Biochemist: A glutamine on one strand of the target sits against the long first helix of our minibinder. The target is eukaryotic translation initiation factor 5A from Acytosteliales, or possibly one domain of it.

The target sequence is: MSLYNNCSETTASVPTQASTLRIGGYVLVGLNPCKVVEYSSSGTGKHGKCKIHFICQDLFSTKKRHEFAVSSTKNIEVPVVEVVDYQLINIDEEGYLSLLDKKGVLYTSLALPGNKDLSQTITNYFNLDKTLQLSVLKSMGMEEVIQFKVLDG

The starting binder is: MKEEKKKEKQIKILKRIIKAAERQAKKQGIEGDDDEMKKYIKMVLKNVKEAENEEGFKELIEIALELLQ

The two are predicted to dock like this:
Amino acid sequence: MSLYNNCSETTASVPTQASTLRIGGYVLVGLNPCKVVEYSSSGTGKHGKCKIHFICQDLFSTKKRHEFAVSSTKNIEVPVVEVVDYQLINIDEEGYLSLLDKKGVLYTSLALPGNKDLSQTITNYFNLDKTLQLSVLKSMGMEEVIQFKVLDG
Amino acid sequence: MKEEKKKEKQIKILKRIIKAAERQAKKQGIEGDDDEMKKYIKMVLKNVKEAENEEGFKELIEIALELLQ
């Protein structure tokens, strides 16, 4: 059986006070993990409270932006975001990858990324028998290849 | 015909796994210690075998494990 479930029981997100979040920080908008690209304070600022308006880029739908406003003292959810490197072992006819992690476990449930240029480039190098390291973005139960590196044997 | 091509592909995949395991071992500082290198490669092959359902590929892994003894 090649069914492959890399489910670990970890905290998917943690509550954090909105006032501590900066550009480049992560935030959940709904169930969507995002990166803050802009923020501004609005309202009075009196009594040590204000509203912060965030504009965020979706990590997995990179053309999509989200915005919301929240009191500076309110907690917001910050997702756990990881980038994991794997060695590319195989690409099957359907575009699914066989990836070897550093613990020696083979992961087979992930497909080539939705970014067509990246997918084509990875495929071209693999077909030229190049050794590739793939970087996989993981957050909120989602994962996708975001970059690669040619390894010199 | 199809069986031969499948076996050839499985051998290629197995070779890539062994080479990748060797590369990982070198990153961990095992380079130059043949016994530790073999142990690491065997560990990776056993993990892959345990997760594998296809008997033909399992048999290829068994052969590789035997050769590493």

How do the two meet?

Structural biologist: That glutamine is Gln87. The binder's first helix runs past it and the target's Ile89 and Asn90, while the second helix lies against the target's Leu100, Gly104 and Leu106. All structures and effects here are computed rather than measured, with each effect coming from a comparison of predicted interfaces. Every mutant is made from the best binder so far, the incumbent, and judged against it.

Biochemist: What does R23E do, in the first helix?

Structural biologist: It comes out behind in the prediction. The binder's Arg23 hydrogen-bonds to the target's Gln87 and rests against that residue, Thr131 and Leu151. Glutamate keeps none of this, and the backbone hydrogen bond from the binder's Ala20 to Gln87 goes too. The shorter, acidic side chain probably lacks the reach and the donor groups needed here.

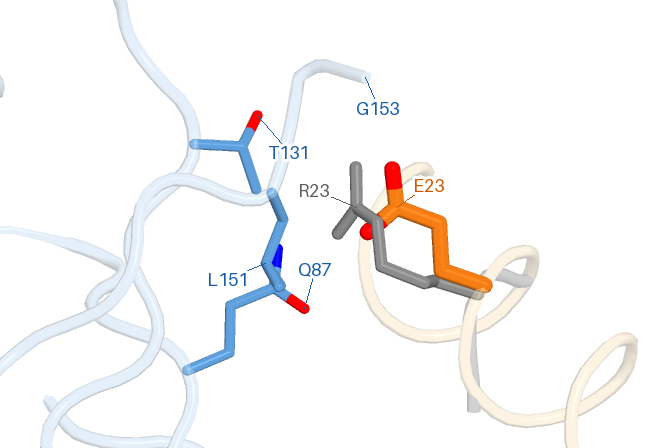
R23E near the target's Gln87, Thr131 and Leu151, with the old side chain in gray, the new one in orange and target residues in blue. In every panel, a dashed line is a polar contact in that particular model; the text goes by what most predictions agree on, which may be fewer bonds.

Biochemist: And next door, Q24I?

Structural biologist: This mutant scores above the starting design and becomes the incumbent. Gln24 hydrogen-bonds to the backbone of the target's Asp101 and leans on Lys102. Isoleucine gives up the bond but packs against both Leu100 and Lys102, while the binder's Gln28 gains a hydrogen bond to the Lys102 backbone. The added nonpolar contact may outweigh the loss.

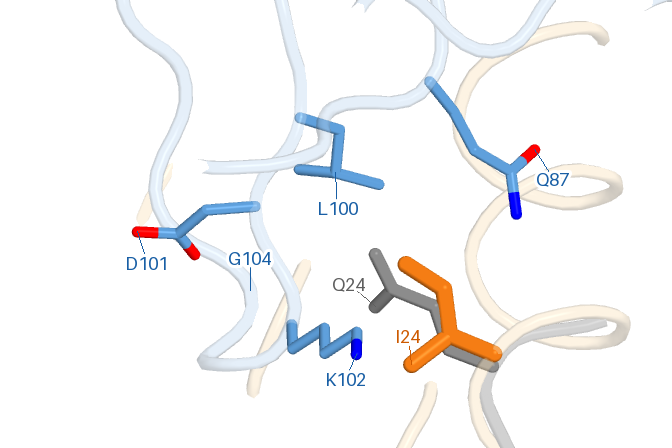
Q24I with the target's Leu100, Asp101 and Lys102.

Biochemist: What about I24N/V48I, with a substitution in each helix?

Structural biologist: The pair is predicted to strengthen binding, and both are carried forward. Asn24 trades the contact with the target's Leu100 for hydrogen bonds to Gln87 and the Asp101 backbone, and still touches Lys102. Ile48 sits on the target's Leu106, as valine does. The binder's Gln28 loses its bond, and its Val44 leaves Leu100. Asparagine's bridging of two parts of the target is an appealing explanation, but this mutant cannot divide the credit.

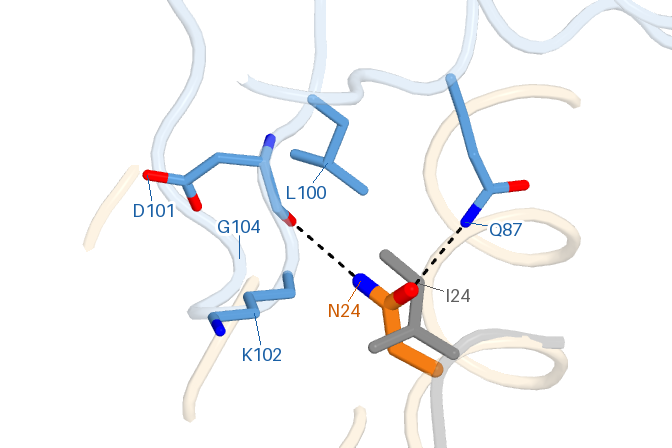
I24N with the target's Gln87, Asp101 and Lys102.

Biochemist: How does A20L/R23E fare?

Structural biologist: It falls far behind in the prediction, with no reliable placement on the target. In the incumbent, both Ala20 and Arg23 hold the target's Gln87. Glutamate alone is unfavorable in the starting design, and leucine may add crowding, though I cannot separate their effects here.

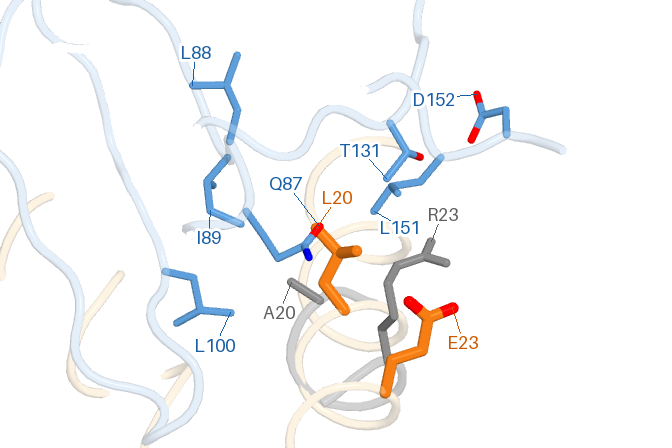
A20L/R23E near the target's Gln87, Ile89, Thr131 and Leu151.

Biochemist: Take K2S/K49F, at the start of the chain and in the second helix.

Structural biologist: It scores level with the incumbent, which stays. Neither position makes a lasting contact with the target before or after, so the new aromatic ring apparently finds no partner.

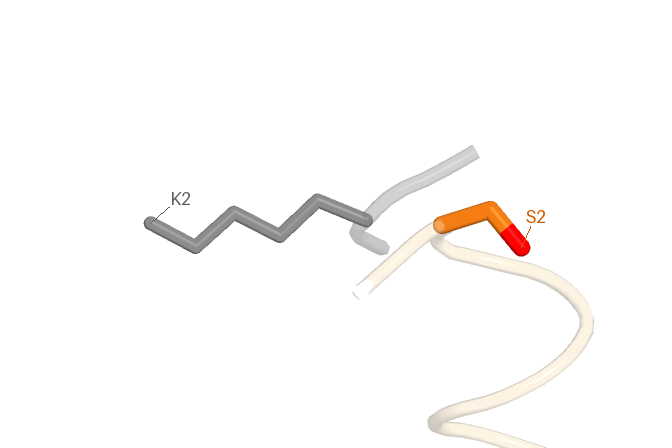
K2S, with no target residue close enough to draw.

Biochemist: What happens with A20R?

Structural biologist: This is expected to be a much weaker binder, and no trustworthy complex emerges. Ala20 lies against the target's Gln87, close enough for its own backbone to form a hydrogen bond. A methyl group permits that approach, whereas a long, charged side chain probably does not fit.

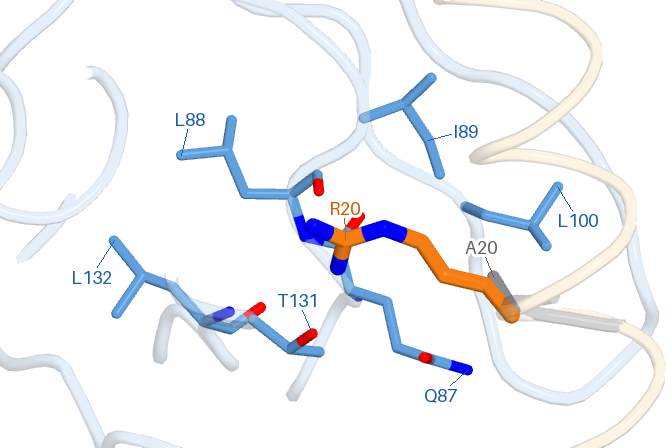
A20R laid onto the earlier design's pose, near the target's Gln87, Leu88 and Ile89.

Biochemist: And R23H/N24R, which moves the arginine along by one?

Structural biologist: It underperforms badly in silico. His23 keeps none of Arg23's contacts with the target's Gln87 and Leu151. Arg24 hydrogen-bonds to the backbone of the target's Leu100 and Asp101 and packs against Leu100, but lacks asparagine's bond to Gln87. The binder's Ala20 loses its bond there too. Letting go of Gln87 is the likely cost, though neither substitution can be blamed alone.

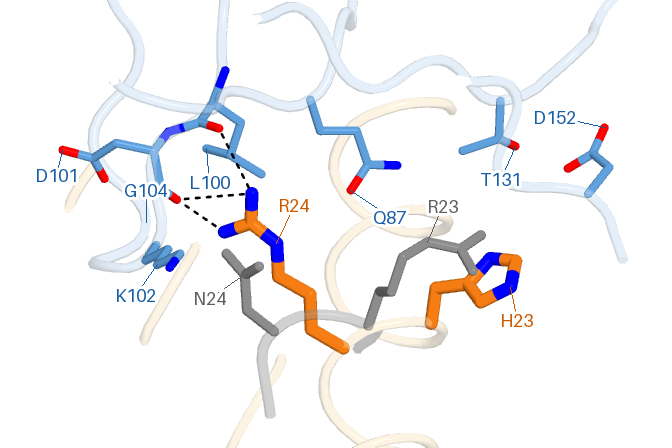
R23H/N24R with the target's Gln87, Leu100, Asp101 and Thr131.

Biochemist: Earlier in that helix, what does K9H do?

Structural biologist: The prediction is essentially unchanged, so lysine stays. Lys9 forms a salt bridge with the target's Glu93, while histidine hydrogen-bonds to the target's Asn90 instead. One polar contact seems able to stand in for the other.

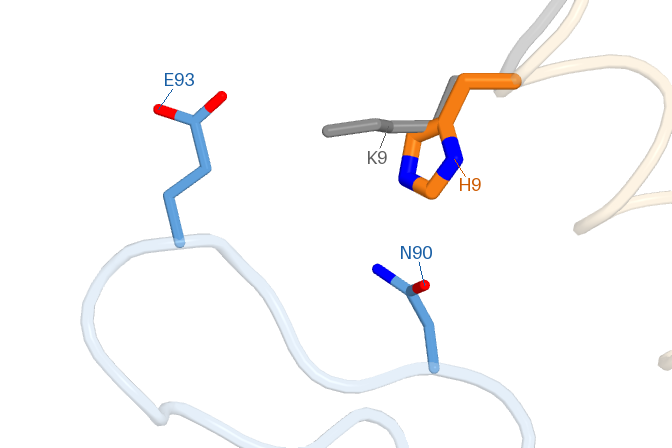
K9H with the target's Asn90 and Glu93.

Biochemist: Then K6R, a turn nearer the start?

Structural biologist: It ties with the incumbent in silico and is not kept. The positive charge is preserved, and neither side chain engages the target consistently.

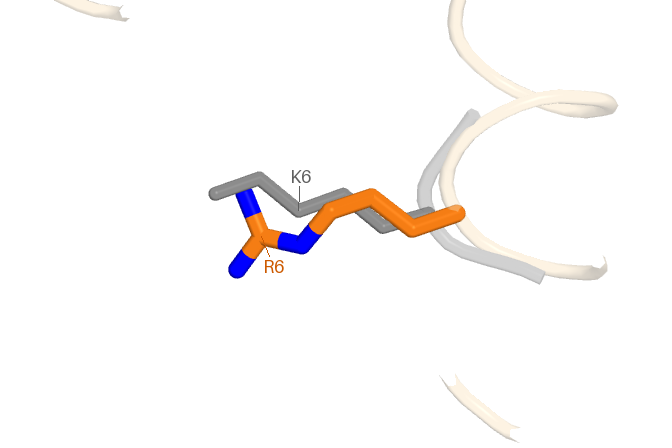
K6R, with no target residue within drawing range.

Biochemist: What about removing a negative charge with E8Q?

Structural biologist: Predicted binding is about the same, so Glu8 remains. Neither the acid nor the amide has a regular partner on the target.

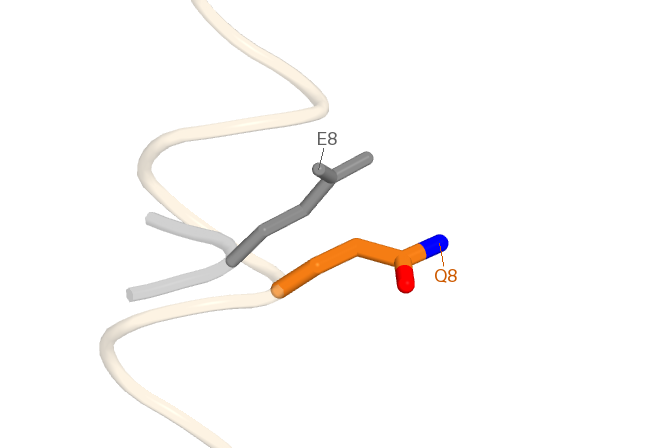
E8Q, shown without target residues because none is near enough.

Biochemist: And D33S, in the loop after the first helix?

Structural biologist: It scores on a par with the incumbent and is set aside. Neither aspartate nor serine holds on to the target. The binder's Gln28 regains its hydrogen bond to the backbone of the target's Lys102, without evident benefit.

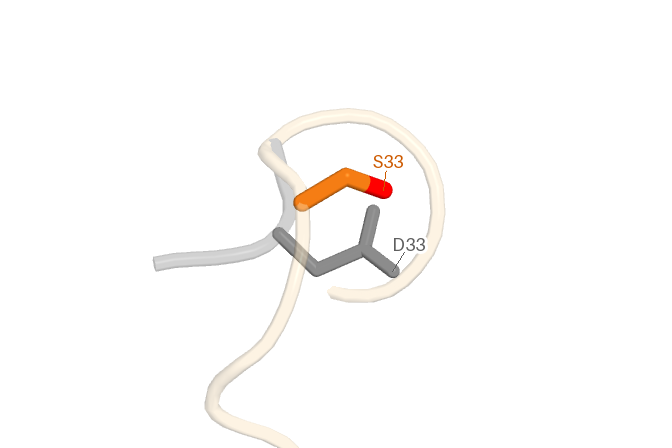
D33S, with no target residue close enough to show.

Biochemist: Back in the first helix, how does I17S do?

Structural biologist: It is predicted to weaken binding. The binder's Ile17 packs against the target's Ile89, which serine only grazes. Elsewhere, the binder's Gln28 and Asn47 gain hydrogen bonds to the backbone of the target's Lys102 and Gly104, respectively, and its Val44 returns to Leu100. These apparently fail to make up for the lost hydrophobic contact.

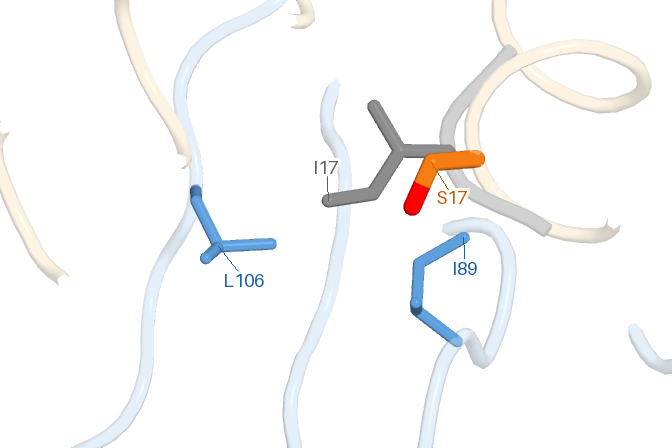
I17S with the target's Ile89 and Leu106.

Biochemist: What if N24Q restores the original glutamine?

Structural biologist: That scores below the incumbent. Gln24 keeps the hydrogen bond to the target's Asp101 backbone and packs against Leu100 and Lys102, but misses Gln87. The binder's Arg16 also loses the salt bridge it makes with the target's Asp129 in the incumbent. With Ile48 unchanged, this isolates a preference for asparagine over glutamine, perhaps because the shorter amide is better placed to bond to both Gln87 and Asp101.

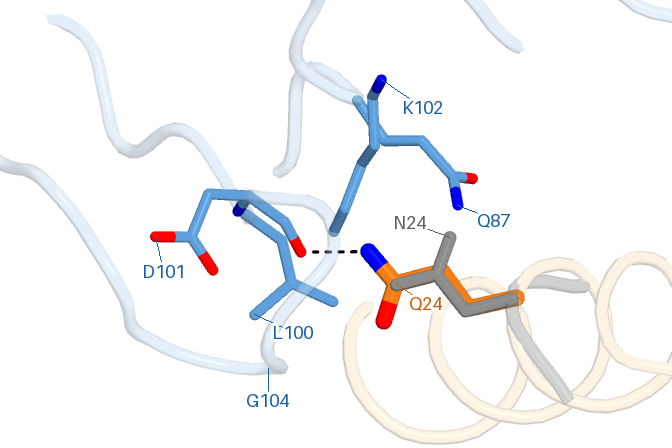
N24Q with the target's Gln87, Leu100, Asp101 and Lys102.

Biochemist: What do the predictions make of A20H?

Structural biologist: It comes out far behind. His20 hydrogen-bonds to the target's Gln87 and, unlike alanine, packs against Ile89 as well, and the binder's Lys19 gains a bond to the target's Thr131. But the binder's Arg23 comes away from Gln87, and Asn24 loses its bond to it. The ring seems to make its own contacts at its neighbors' expense, which fits the idea that there is little room here.

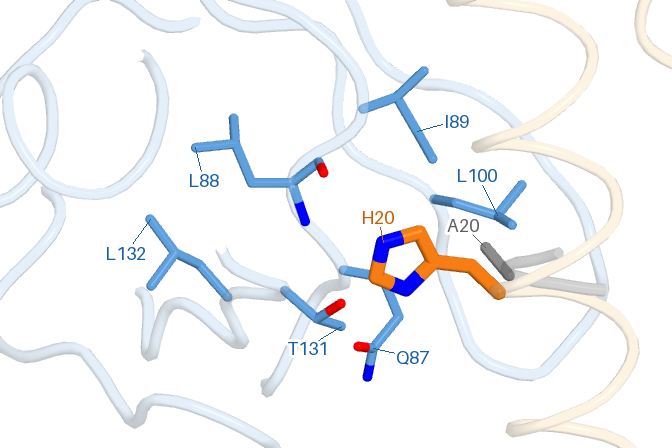
A20H with the target's Gln87, Ile89 and Thr131.

Biochemist: And D35A/K49F, both in the second helix?

Structural biologist: There is no appreciable change in silico, and neither is adopted. Both positions lack a persistent target contact, whether charged or nonpolar.

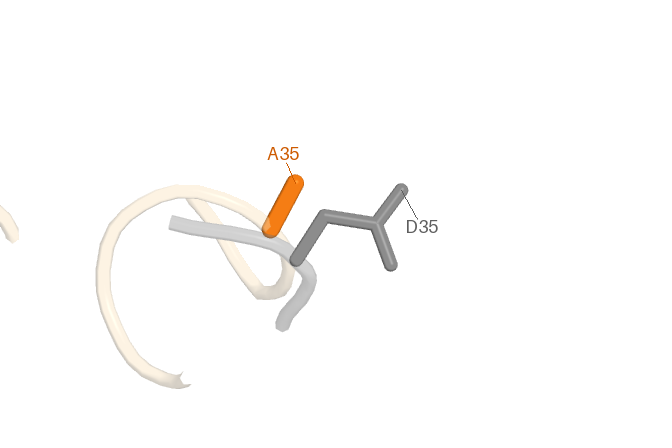
D35A, with no target residue near enough to appear.

Biochemist: How about K9H/N47E?

Structural biologist: It scores about even, leaving the incumbent in place. His9 again swaps the salt bridge with the target's Glu93 for a hydrogen bond to Asn90. The binder's Asn47 bonds to the backbone of the target's Lys103 in the starting design, but has no stable contact in the incumbent, and glutamate adds none.

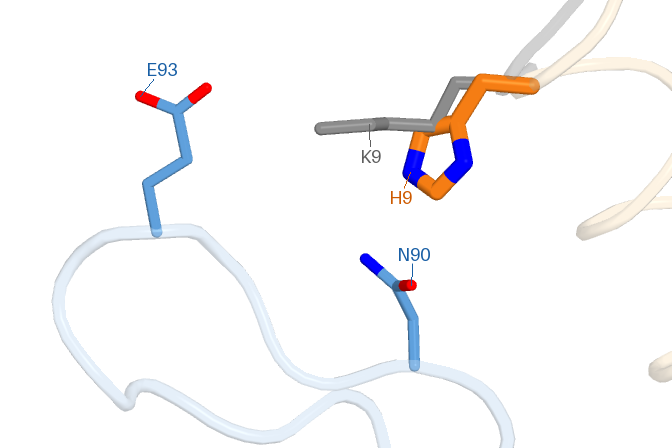
K9H with the target's Asn90 and Glu93.

Biochemist: What does K26R do, late in the first helix?

Structural biologist: It is expected to bind about as well, and is not retained. Lys26 has no regular partner, and arginine merely brushes the target's terminal Gly153, probably too lightly to matter.

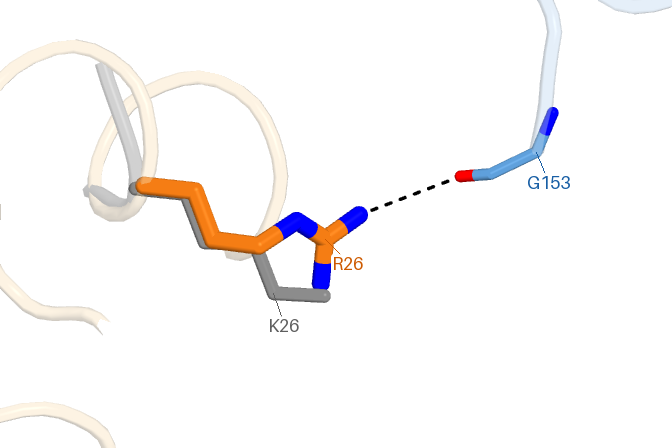
K26R with the target's Gly153.

Biochemist: And R16Y/A20L, a helical turn apart?

Structural biologist: The pair is predicted to weaken binding severely, and its position on the target becomes uncertain. In the incumbent, Arg16 hydrogen-bonds to the backbone of the target's Ile89, packs against Ile89 and Phe126, and pairs with Asp129. Tyrosine cannot form that salt bridge, and leucine brings bulk to where Ala20 meets the target's Gln87. Since every mutant enlarging position 20 fares very poorly, this says little about tyrosine alone.

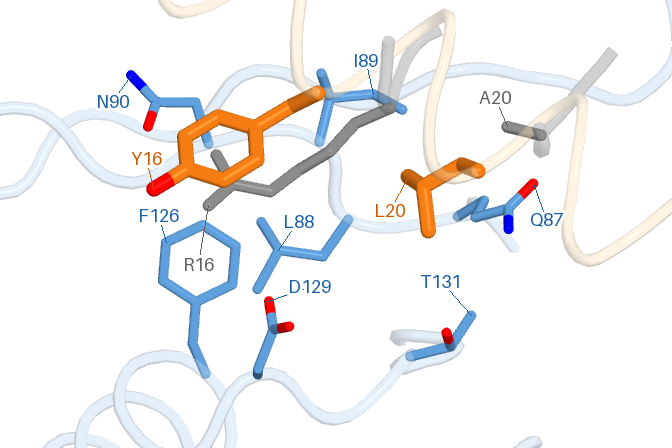
R16Y/A20L near the target's Gln87, Ile89, Phe126 and Asp129.

Biochemist: Which design comes out best overall?

Structural biologist: The one that differs from the start by Q24N/V48I. It scores above the starting design, and its interface is predicted with confidence.

Its sequence is: MKEEKKKEKQIKILKRIIKAAERNAKKQGIEGDDDEMKKYIKMVLKNIKEAENEEGFKELIEIALELLQ

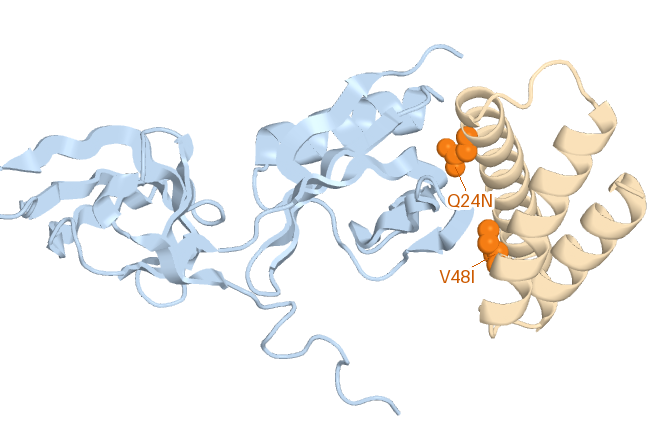
The whole final complex, with the target in pale blue, the binder in pale orange and the side chains that differ from the start as orange spheres.

Biochemist: So what does this target want from a binder?

Structural biologist: The predictions favor a helix that closely surrounds the target's Gln87. That means a small alanine at binder position 20, a long hydrogen-bond donor, arginine, at 23, and a short amide, asparagine, at 24, where it also reaches the target's Asp101 backbone. Isoleucine at 24 outperforms glutamine in silico too, so nonpolar packing is another option there.

Beside this cluster, they favor a hydrophobic residue at 17 against the target's Ile89. The best design also sets Arg16 against the target's Ile89, Phe126 and Asp129, Ile13 against Asn90, Val44 against Gly104 and Ile48 against Leu106, though no mutant tests these individually. Binder position 9 accepts lysine or histidine, and the substitutions away from the interface make little difference.

The things to avoid, by these predictions, are bulk at 20, an acid at 23, a small polar residue at 17, and new contacts gained at the cost of the hydrogen bonds to the target's Gln87.